Q: How can a small helical binder fit a surface that mixes charged side chains with aromatic rings and prolines, spread over helices and loops? That is the problem at this site on a DUF1840 domain-containing protein.

The target sequence is: MITFKSKAAQDLDVLKDFAVYVLGLVGKQLGERGVITSDELDGAIAKLEDAVSQAKQARAEHAGHFHEDEPDHAHHEVPPSLAQRVAPFLTMLREAKAQNADIHWGF

The starting minibinder, of 90 residues, is: PSYPARRMLSSVTFLLRYLERGRGESFSIVAKDGLFDIREYLESSDFSEESKRRLEALISKAAAASIEELYDNLMEFKRELRRVIREADS

A: The structures are models, and every effect on binding is predicted from them rather than measured. At the start, the binder's first helix lies against target Glu61, His62 and Phe66, while its second reaches target Tyr21, Arg59, Pro79 and Arg85. Each variant is built on and compared with the parent, the best design so far.

Q: Were the binder to carry Ser44Arg, how would it fare against the parent?

A: Likely far worse, so the parent stays. Ser44, on the binder's second helix, has no lasting contact with the target. With arginine there, the binder cannot be placed reliably, so contacts offer no explanation.

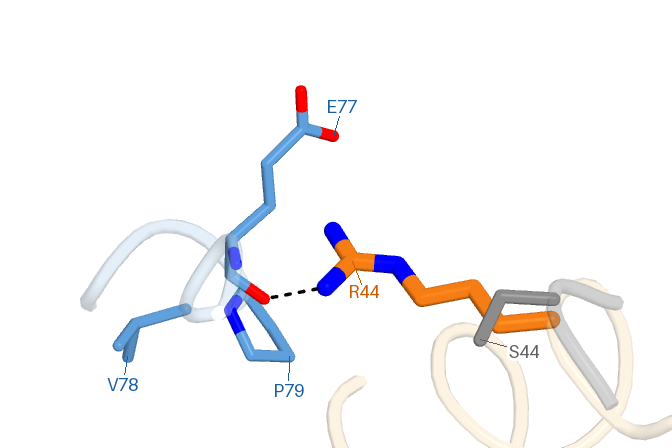
Ser44Arg is shown with the old side chain in gray, the new one in orange, and target Glu77, Val78 and Pro79 in blue. Throughout, dashed lines are the polar contacts of just the one model drawn; the description keeps to bonds found in a majority of the models.

Q: Is Arg21Lys+Lys32Gln an upgrade for binding?

A: No, it is predicted to be a large downgrade. In the parent, first-helix Arg21 forms a salt bridge with target Glu61, and second-helix Lys32 rests against target Tyr21. Both contacts might suffer, but the variant's binding geometry is uncertain and neither mutation can be singled out.

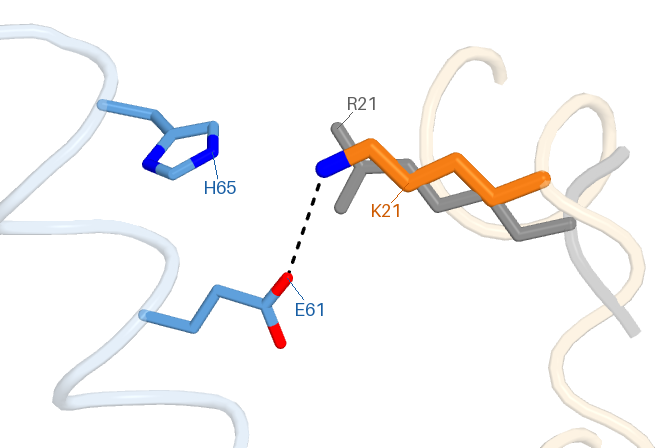
Arg21Lys is shown with target Glu61 and His65.

Q: What does Arg7His+Tyr18Ile do to affinity?

A: It sharply lowers the predicted affinity. Both positions are on the binder's first helix, where Arg7 grazes target His62 and Tyr18 skims target Ala58 and Glu61. No dependable complex emerges for the variant, and such faint contacts do not explain the loss.

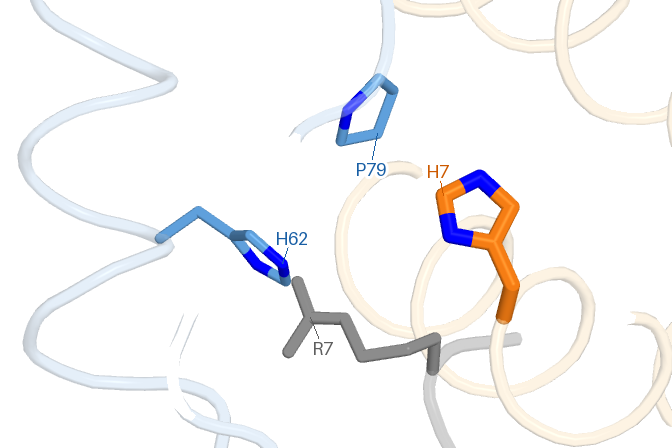
Arg7His appears with target His62 and Pro79.

Q: Is Tyr3Arg predicted to improve on the parent?

A: No, it is a large step backward. Tyr3, near the start of the binder's first helix, only brushes target His76. A flexible cation replaces an aromatic ring, but the variant has no clear placement to show why that matters.

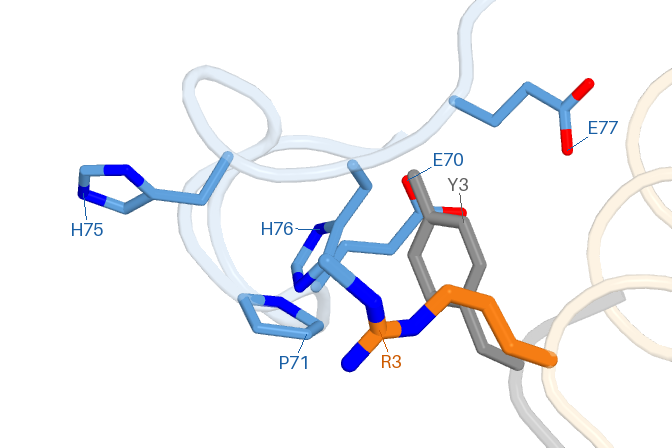
Tyr3Arg is drawn with target Glu70, Pro71, His75, His76 and Glu77.

Q: How would the binder fare with Arg7Met?

A: Likely far worse. Methionine removes the charge from a first-helix side chain that just reaches target His62, and the binding mode becomes uncertain. Both variants lacking binder Arg7 do badly, suggesting it matters more than its contact implies.

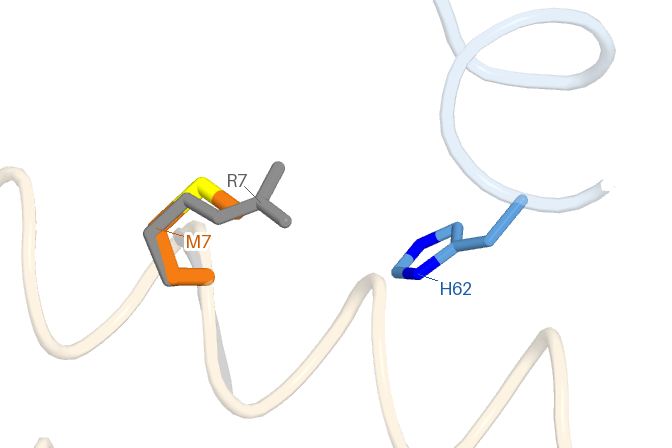
Arg7Met is overlaid on the parent's pose, with target His62.

Q: Is Arg21Gln an upgrade over the parent?

A: No, it is a predicted downgrade, and the starting design remains the parent. Binder Arg21 pairs with target Glu61, whereas glutamine finds no steady partner. Losing that salt bridge to a shorter, neutral side chain is the likely cost.

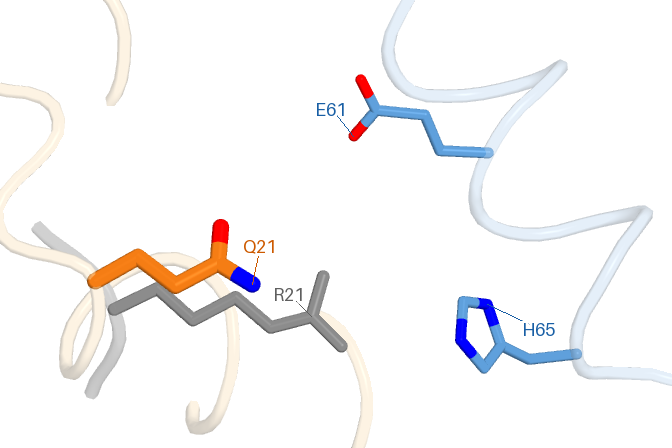
Arg21Gln is shown with target Glu61 and His65.

Q: What does Asp33Ala do to affinity?

A: It raises the predicted affinity, and this variant becomes the parent. Asp33, on the binder's second helix, touches target Ala55 and forms salt bridges with target Arg59 and Arg85. Alanine instead nestles against target Tyr21 and Leu82.

Its neighbors adjust too. Binder Ile29 gains a backbone hydrogen bond with target Tyr21, binder Val30 shifts from target Ala58 to Gln54, binder Phe36 trades target Pro80 for Phe18, and binder Glu40 leaves target Pro79. A small nonpolar group probably lets the helix seat better. Stripping water from a carboxylate is costly, and salt bridges do not always repay it.

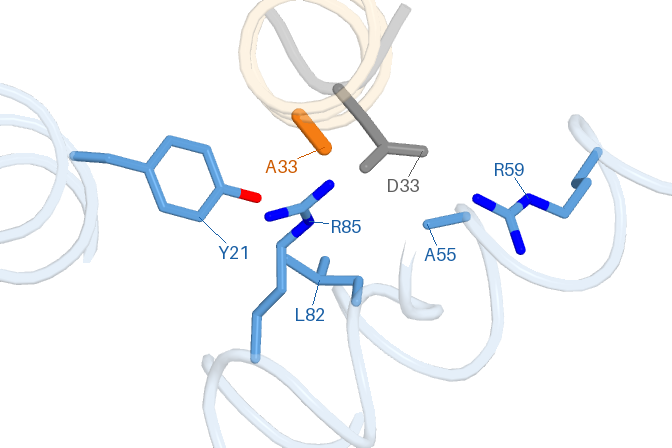
Asp33Ala appears with target Tyr21, Ala55, Arg59, Leu82 and Arg85.

Q: Is Thr13Ile+Phe36Glu expected to be an improvement?

A: No, it is a large step backward. In the parent, first-helix Thr13 leans on target Phe66, and second-helix Phe36 lies against target Asp17, Phe18, Tyr21 and Arg85. The variant yields no trustworthy arrangement. A carboxylate would plausibly sit poorly among aromatic rings and beside an aspartate, but its effect cannot be separated from that of Thr13Ile.

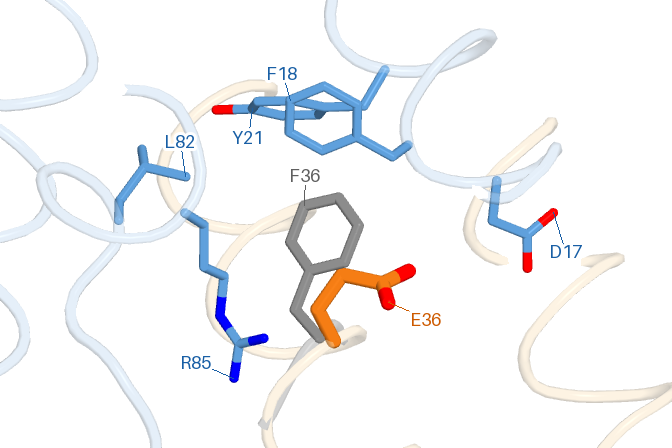
Phe36Glu is overlaid on the parent's pose, with target Asp17, Phe18, Tyr21, Leu82 and Arg85.

Q: Were the binder to carry Glu40Trp, how would it compare?

A: Likely better, and it becomes the parent, keeping Asp33Ala. Glu40, on the binder's second helix, has a salt bridge to target Arg85. Tryptophan gives that up to lie along the target loop at Glu77, Val78, Pro79 and Pro80. Binder Phe36 also gains a backbone hydrogen bond with target Arg85, while binder Thr13 loses touch with target Phe66. The broad indole ring probably suits the loop's nonpolar valine and proline surfaces.

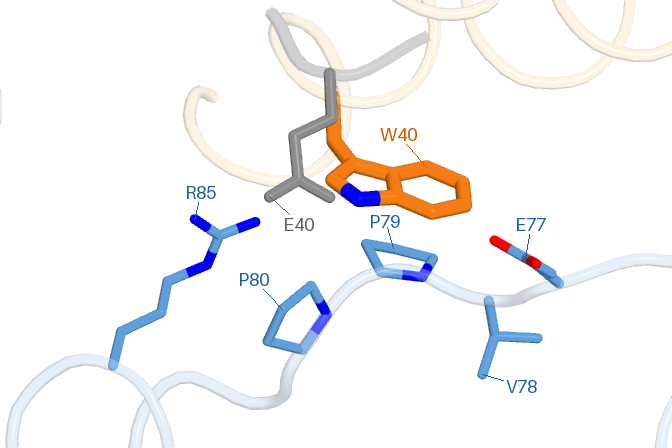
Glu40Trp is drawn with target Glu77, Val78, Pro79, Pro80 and Arg85.

Q: Is Ala33Thr an upgrade for binding?

A: No, it is a large predicted downgrade. Threonine keeps alanine's contact with target Leu82 and forms a hydrogen bond to target Tyr21, and binder Val30 regains target Ala58. However, binder Ile29 loses its backbone hydrogen bond with target Tyr21, and binder Phe36 loses both its contact with target Leu82 and its backbone hydrogen bond with target Arg85. Since alanine outperforms both aspartate and threonine, this spot seems to favor something small and nonpolar.

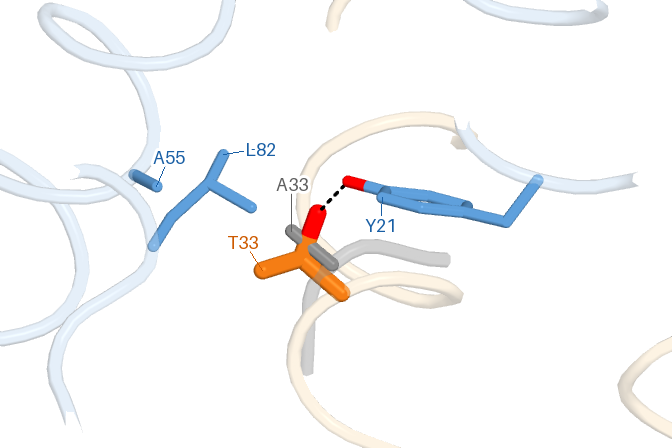
Ala33Thr is shown with target Tyr21, Ala55 and Leu82.

Q: What does Leu19Gly+Ser44Arg do to affinity?

A: It raises the computed affinity, so both mutations join the parent. Binder position 19, on the first helix, has no steady target contact before or after, while binder Arg44 makes a salt bridge to target Glu77 that serine lacks. Binder Ser26 gains a hydrogen bond to target Gln54, binder Val30 meets target Ala58, binder Phe36 exchanges target Leu82 for Asp17, and binder Ala33 loses target Tyr21.

Ser44Arg alone does far worse on the starting design. The difference could lie in Leu19Gly or in the mutations already carried, so the new salt bridge cannot simply take the credit.

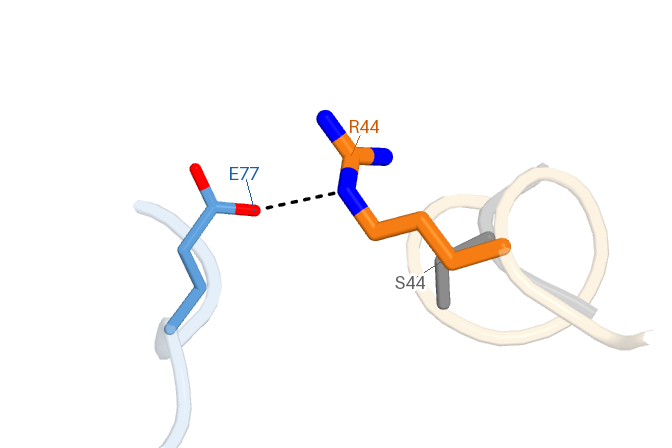
Ser44Arg appears with target Glu77.

Q: Is Arg17Gly predicted to improve on this parent?

A: No, it is roughly equal and is not kept. Arg17, on the binder's first helix, rests on target Phe66, and glycine loses that contact. It apparently contributes little on balance.

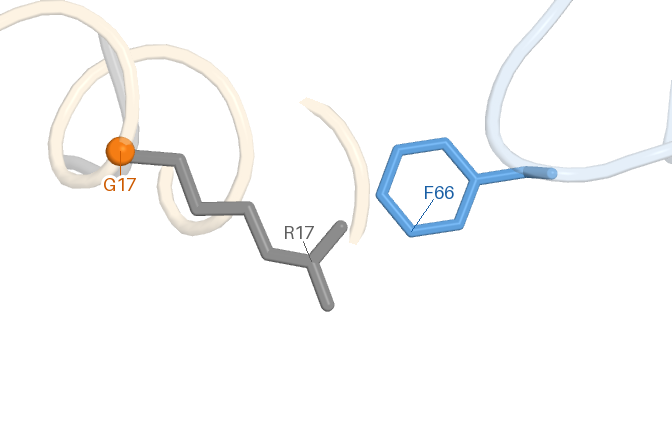
Arg17Gly is drawn with target Phe66.

Q: How would the binder fare with Phe14Thr+Tyr41Arg?

A: Likely worse than the parent. The binder's first-helix Phe14 spans target Ala58, Glu61, His62 and Phe66. Threonine keeps only His62, adding a hydrogen bond to it, while binder Ser10 loses its backbone hydrogen bond with that histidine. On the binder's second helix, Tyr41 sits against target Pro79, whereas arginine merely skims that loop. Lost aromatic packing is a plausible cause, at either position or both.

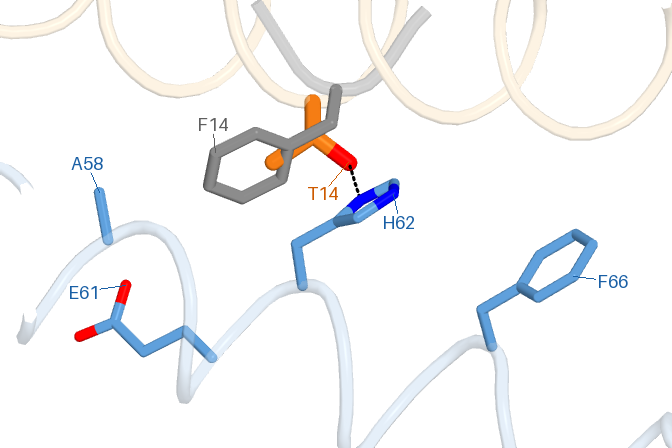
Phe14Thr is shown with target Ala58, Glu61, His62 and Phe66.

Q: Is Arg39His+Arg44Asn an upgrade?

A: No, it is predicted to be a sideways move, so the parent stays. On the binder's second helix, Arg39 pairs with target Asp17 and Arg44 with target Glu77. Histidine makes no lasting contact, asparagine only grazes Glu77, and binder Trp40 loses target Pro80. These salt bridges seem dispensable, perhaps because water competes well for the charges.

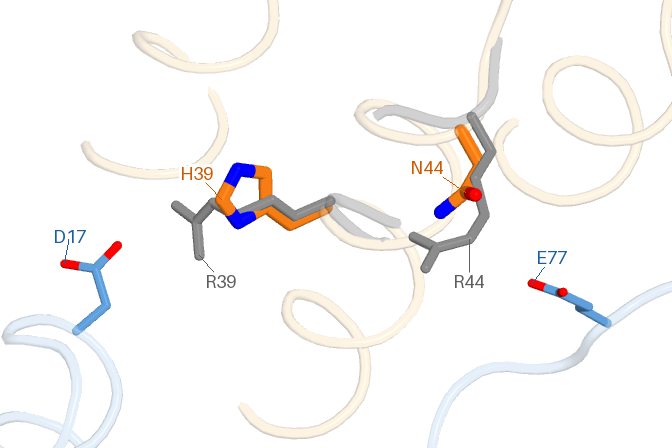
Arg39His and Arg44Asn appear with target Asp17 and Glu77.

Q: What does Glu25Lys do to affinity?

A: Nothing meaningful; predicted affinity holds steady. Glu25, on the binder's second helix, just reaches target Lys47, and lysine has no regular partner. That contact is probably too slight for a charge reversal to matter.

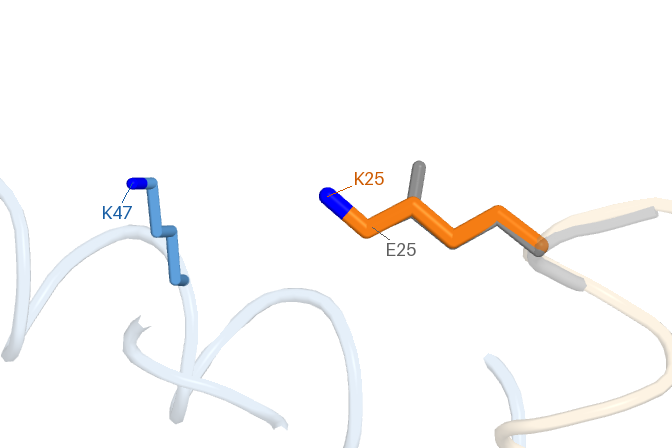
Glu25Lys is drawn with target Lys47.

Q: Is Ser60Lys expected to be an improvement?

A: No, it is roughly equal. On the binder's third helix, serine and lysine alike only brush target Asp17. Placing a positive charge near this acid produces no salt bridge in the model.

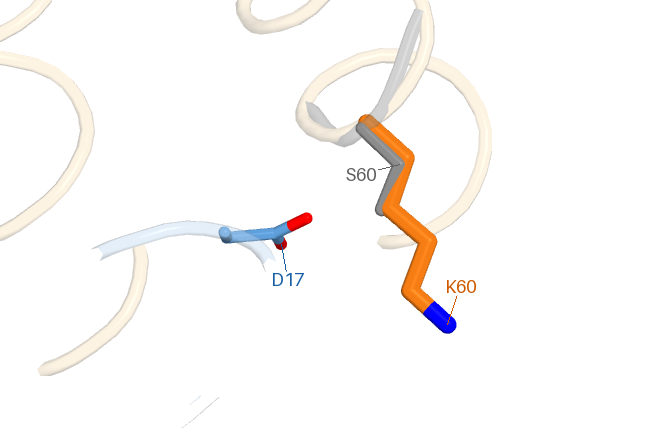
Ser60Lys is shown with target Asp17.

Q: Were the binder to carry Phe14Ile+Arg21Glu, how would it fare?

A: Likely worse. Binder Ile14 keeps target His62 and Phe66 but loses Ala58 and Glu61, and binder Ser10 loses its hydrogen bonding with target His62. Binder Glu21 has no steady contact in place of arginine's salt bridge to target Glu61. Reduced packing and a lost charge pair both fit the earlier variants, though their shares here are unknown.

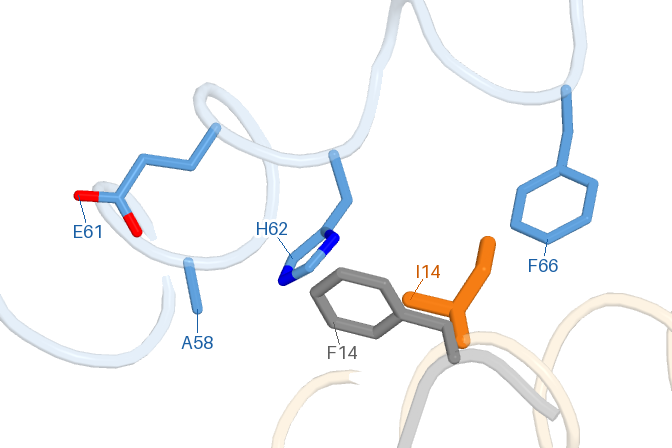
Phe14Ile appears with target Ala58, Glu61, His62 and Phe66.

Q: Is Tyr18Arg an upgrade over the parent?

A: No, it is a sideways move in the predictions. The binder's first-helix Tyr18 lightly touches target Gln54, Ala58 and Glu61, and arginine forms a salt bridge with that glutamate. It may add little because binder Arg21 already pairs with the same acid.

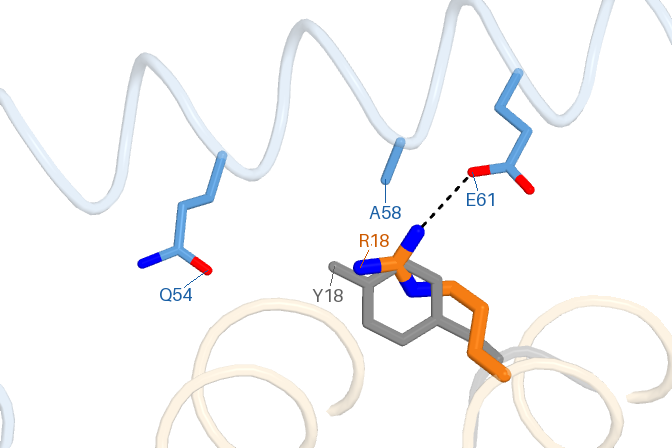
Tyr18Arg is drawn with target Gln54, Ala58 and Glu61.

Q: What does Arg44His do to affinity?

A: Predicted affinity holds steady, and the parent stays. The salt bridge from binder Arg44 to target Glu77 gives way to a glancing contact, and binder Trp40 loses target Pro80. As with asparagine here, this suggests that the bridge itself is worth little.

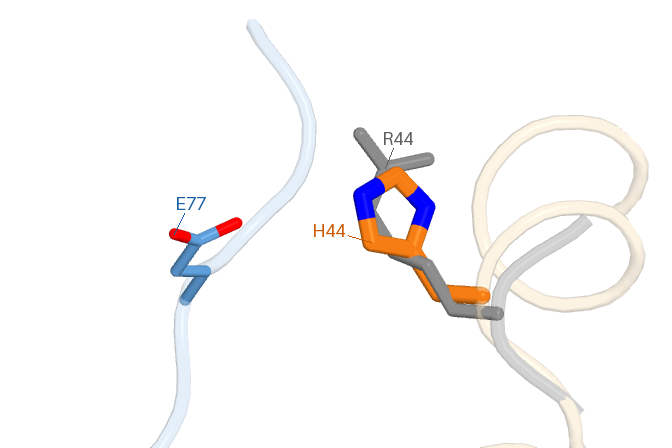
Arg44His is shown with target Glu77.

Q: Which design is best overall?

A: The one carrying Leu19Gly+Asp33Ala+Glu40Trp+Ser44Arg. It is predicted to bind far better than the starting design, and its interface is modelled with confidence.

Its sequence is: PSYPARRMLSSVTFLLRYGERGRGESFSIVAKAGLFDIRWYLERSDFSEESKRRLEALISKAAAASIEELYDNLMEFKRELRRVIREADS

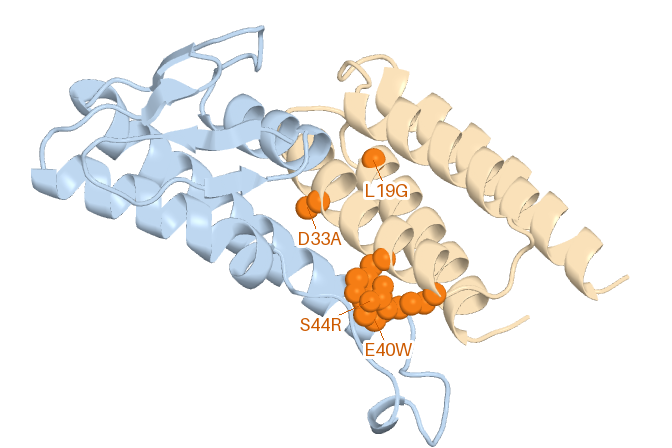
The whole final complex shows the target in pale blue and the binder in pale orange, with side chains that differ from the start as orange spheres.

Q: What does this target want from a binder?

A: The predictions favor close nonpolar packing along the binder's second helix: a small side chain at position 33 against target Leu82, and a broad aromatic one at 40 along the target loop from Glu77 to Pro80. They also appear to favor phenylalanine at binder position 36, beside target Phe18 and Tyr21, and at 14, beside target His62 and Phe66, and perhaps tyrosine at 41, though that evidence comes from paired mutations. On the first helix, they favor arginine at 21, facing target Glu61, and keeping binder Tyr3 and Arg7 for reasons the contacts leave unclear.

They disfavor aspartate or threonine at binder position 33, and variants that give up those aromatic rings. Binder positions 17, 25, 39 and 60 tolerate the changes tried, as does 44 in the final design. Apart from the one made by binder Arg21, the salt bridges tested count for little in the predictions, and at positions 33 and 40 well-fitted nonpolar side chains do better.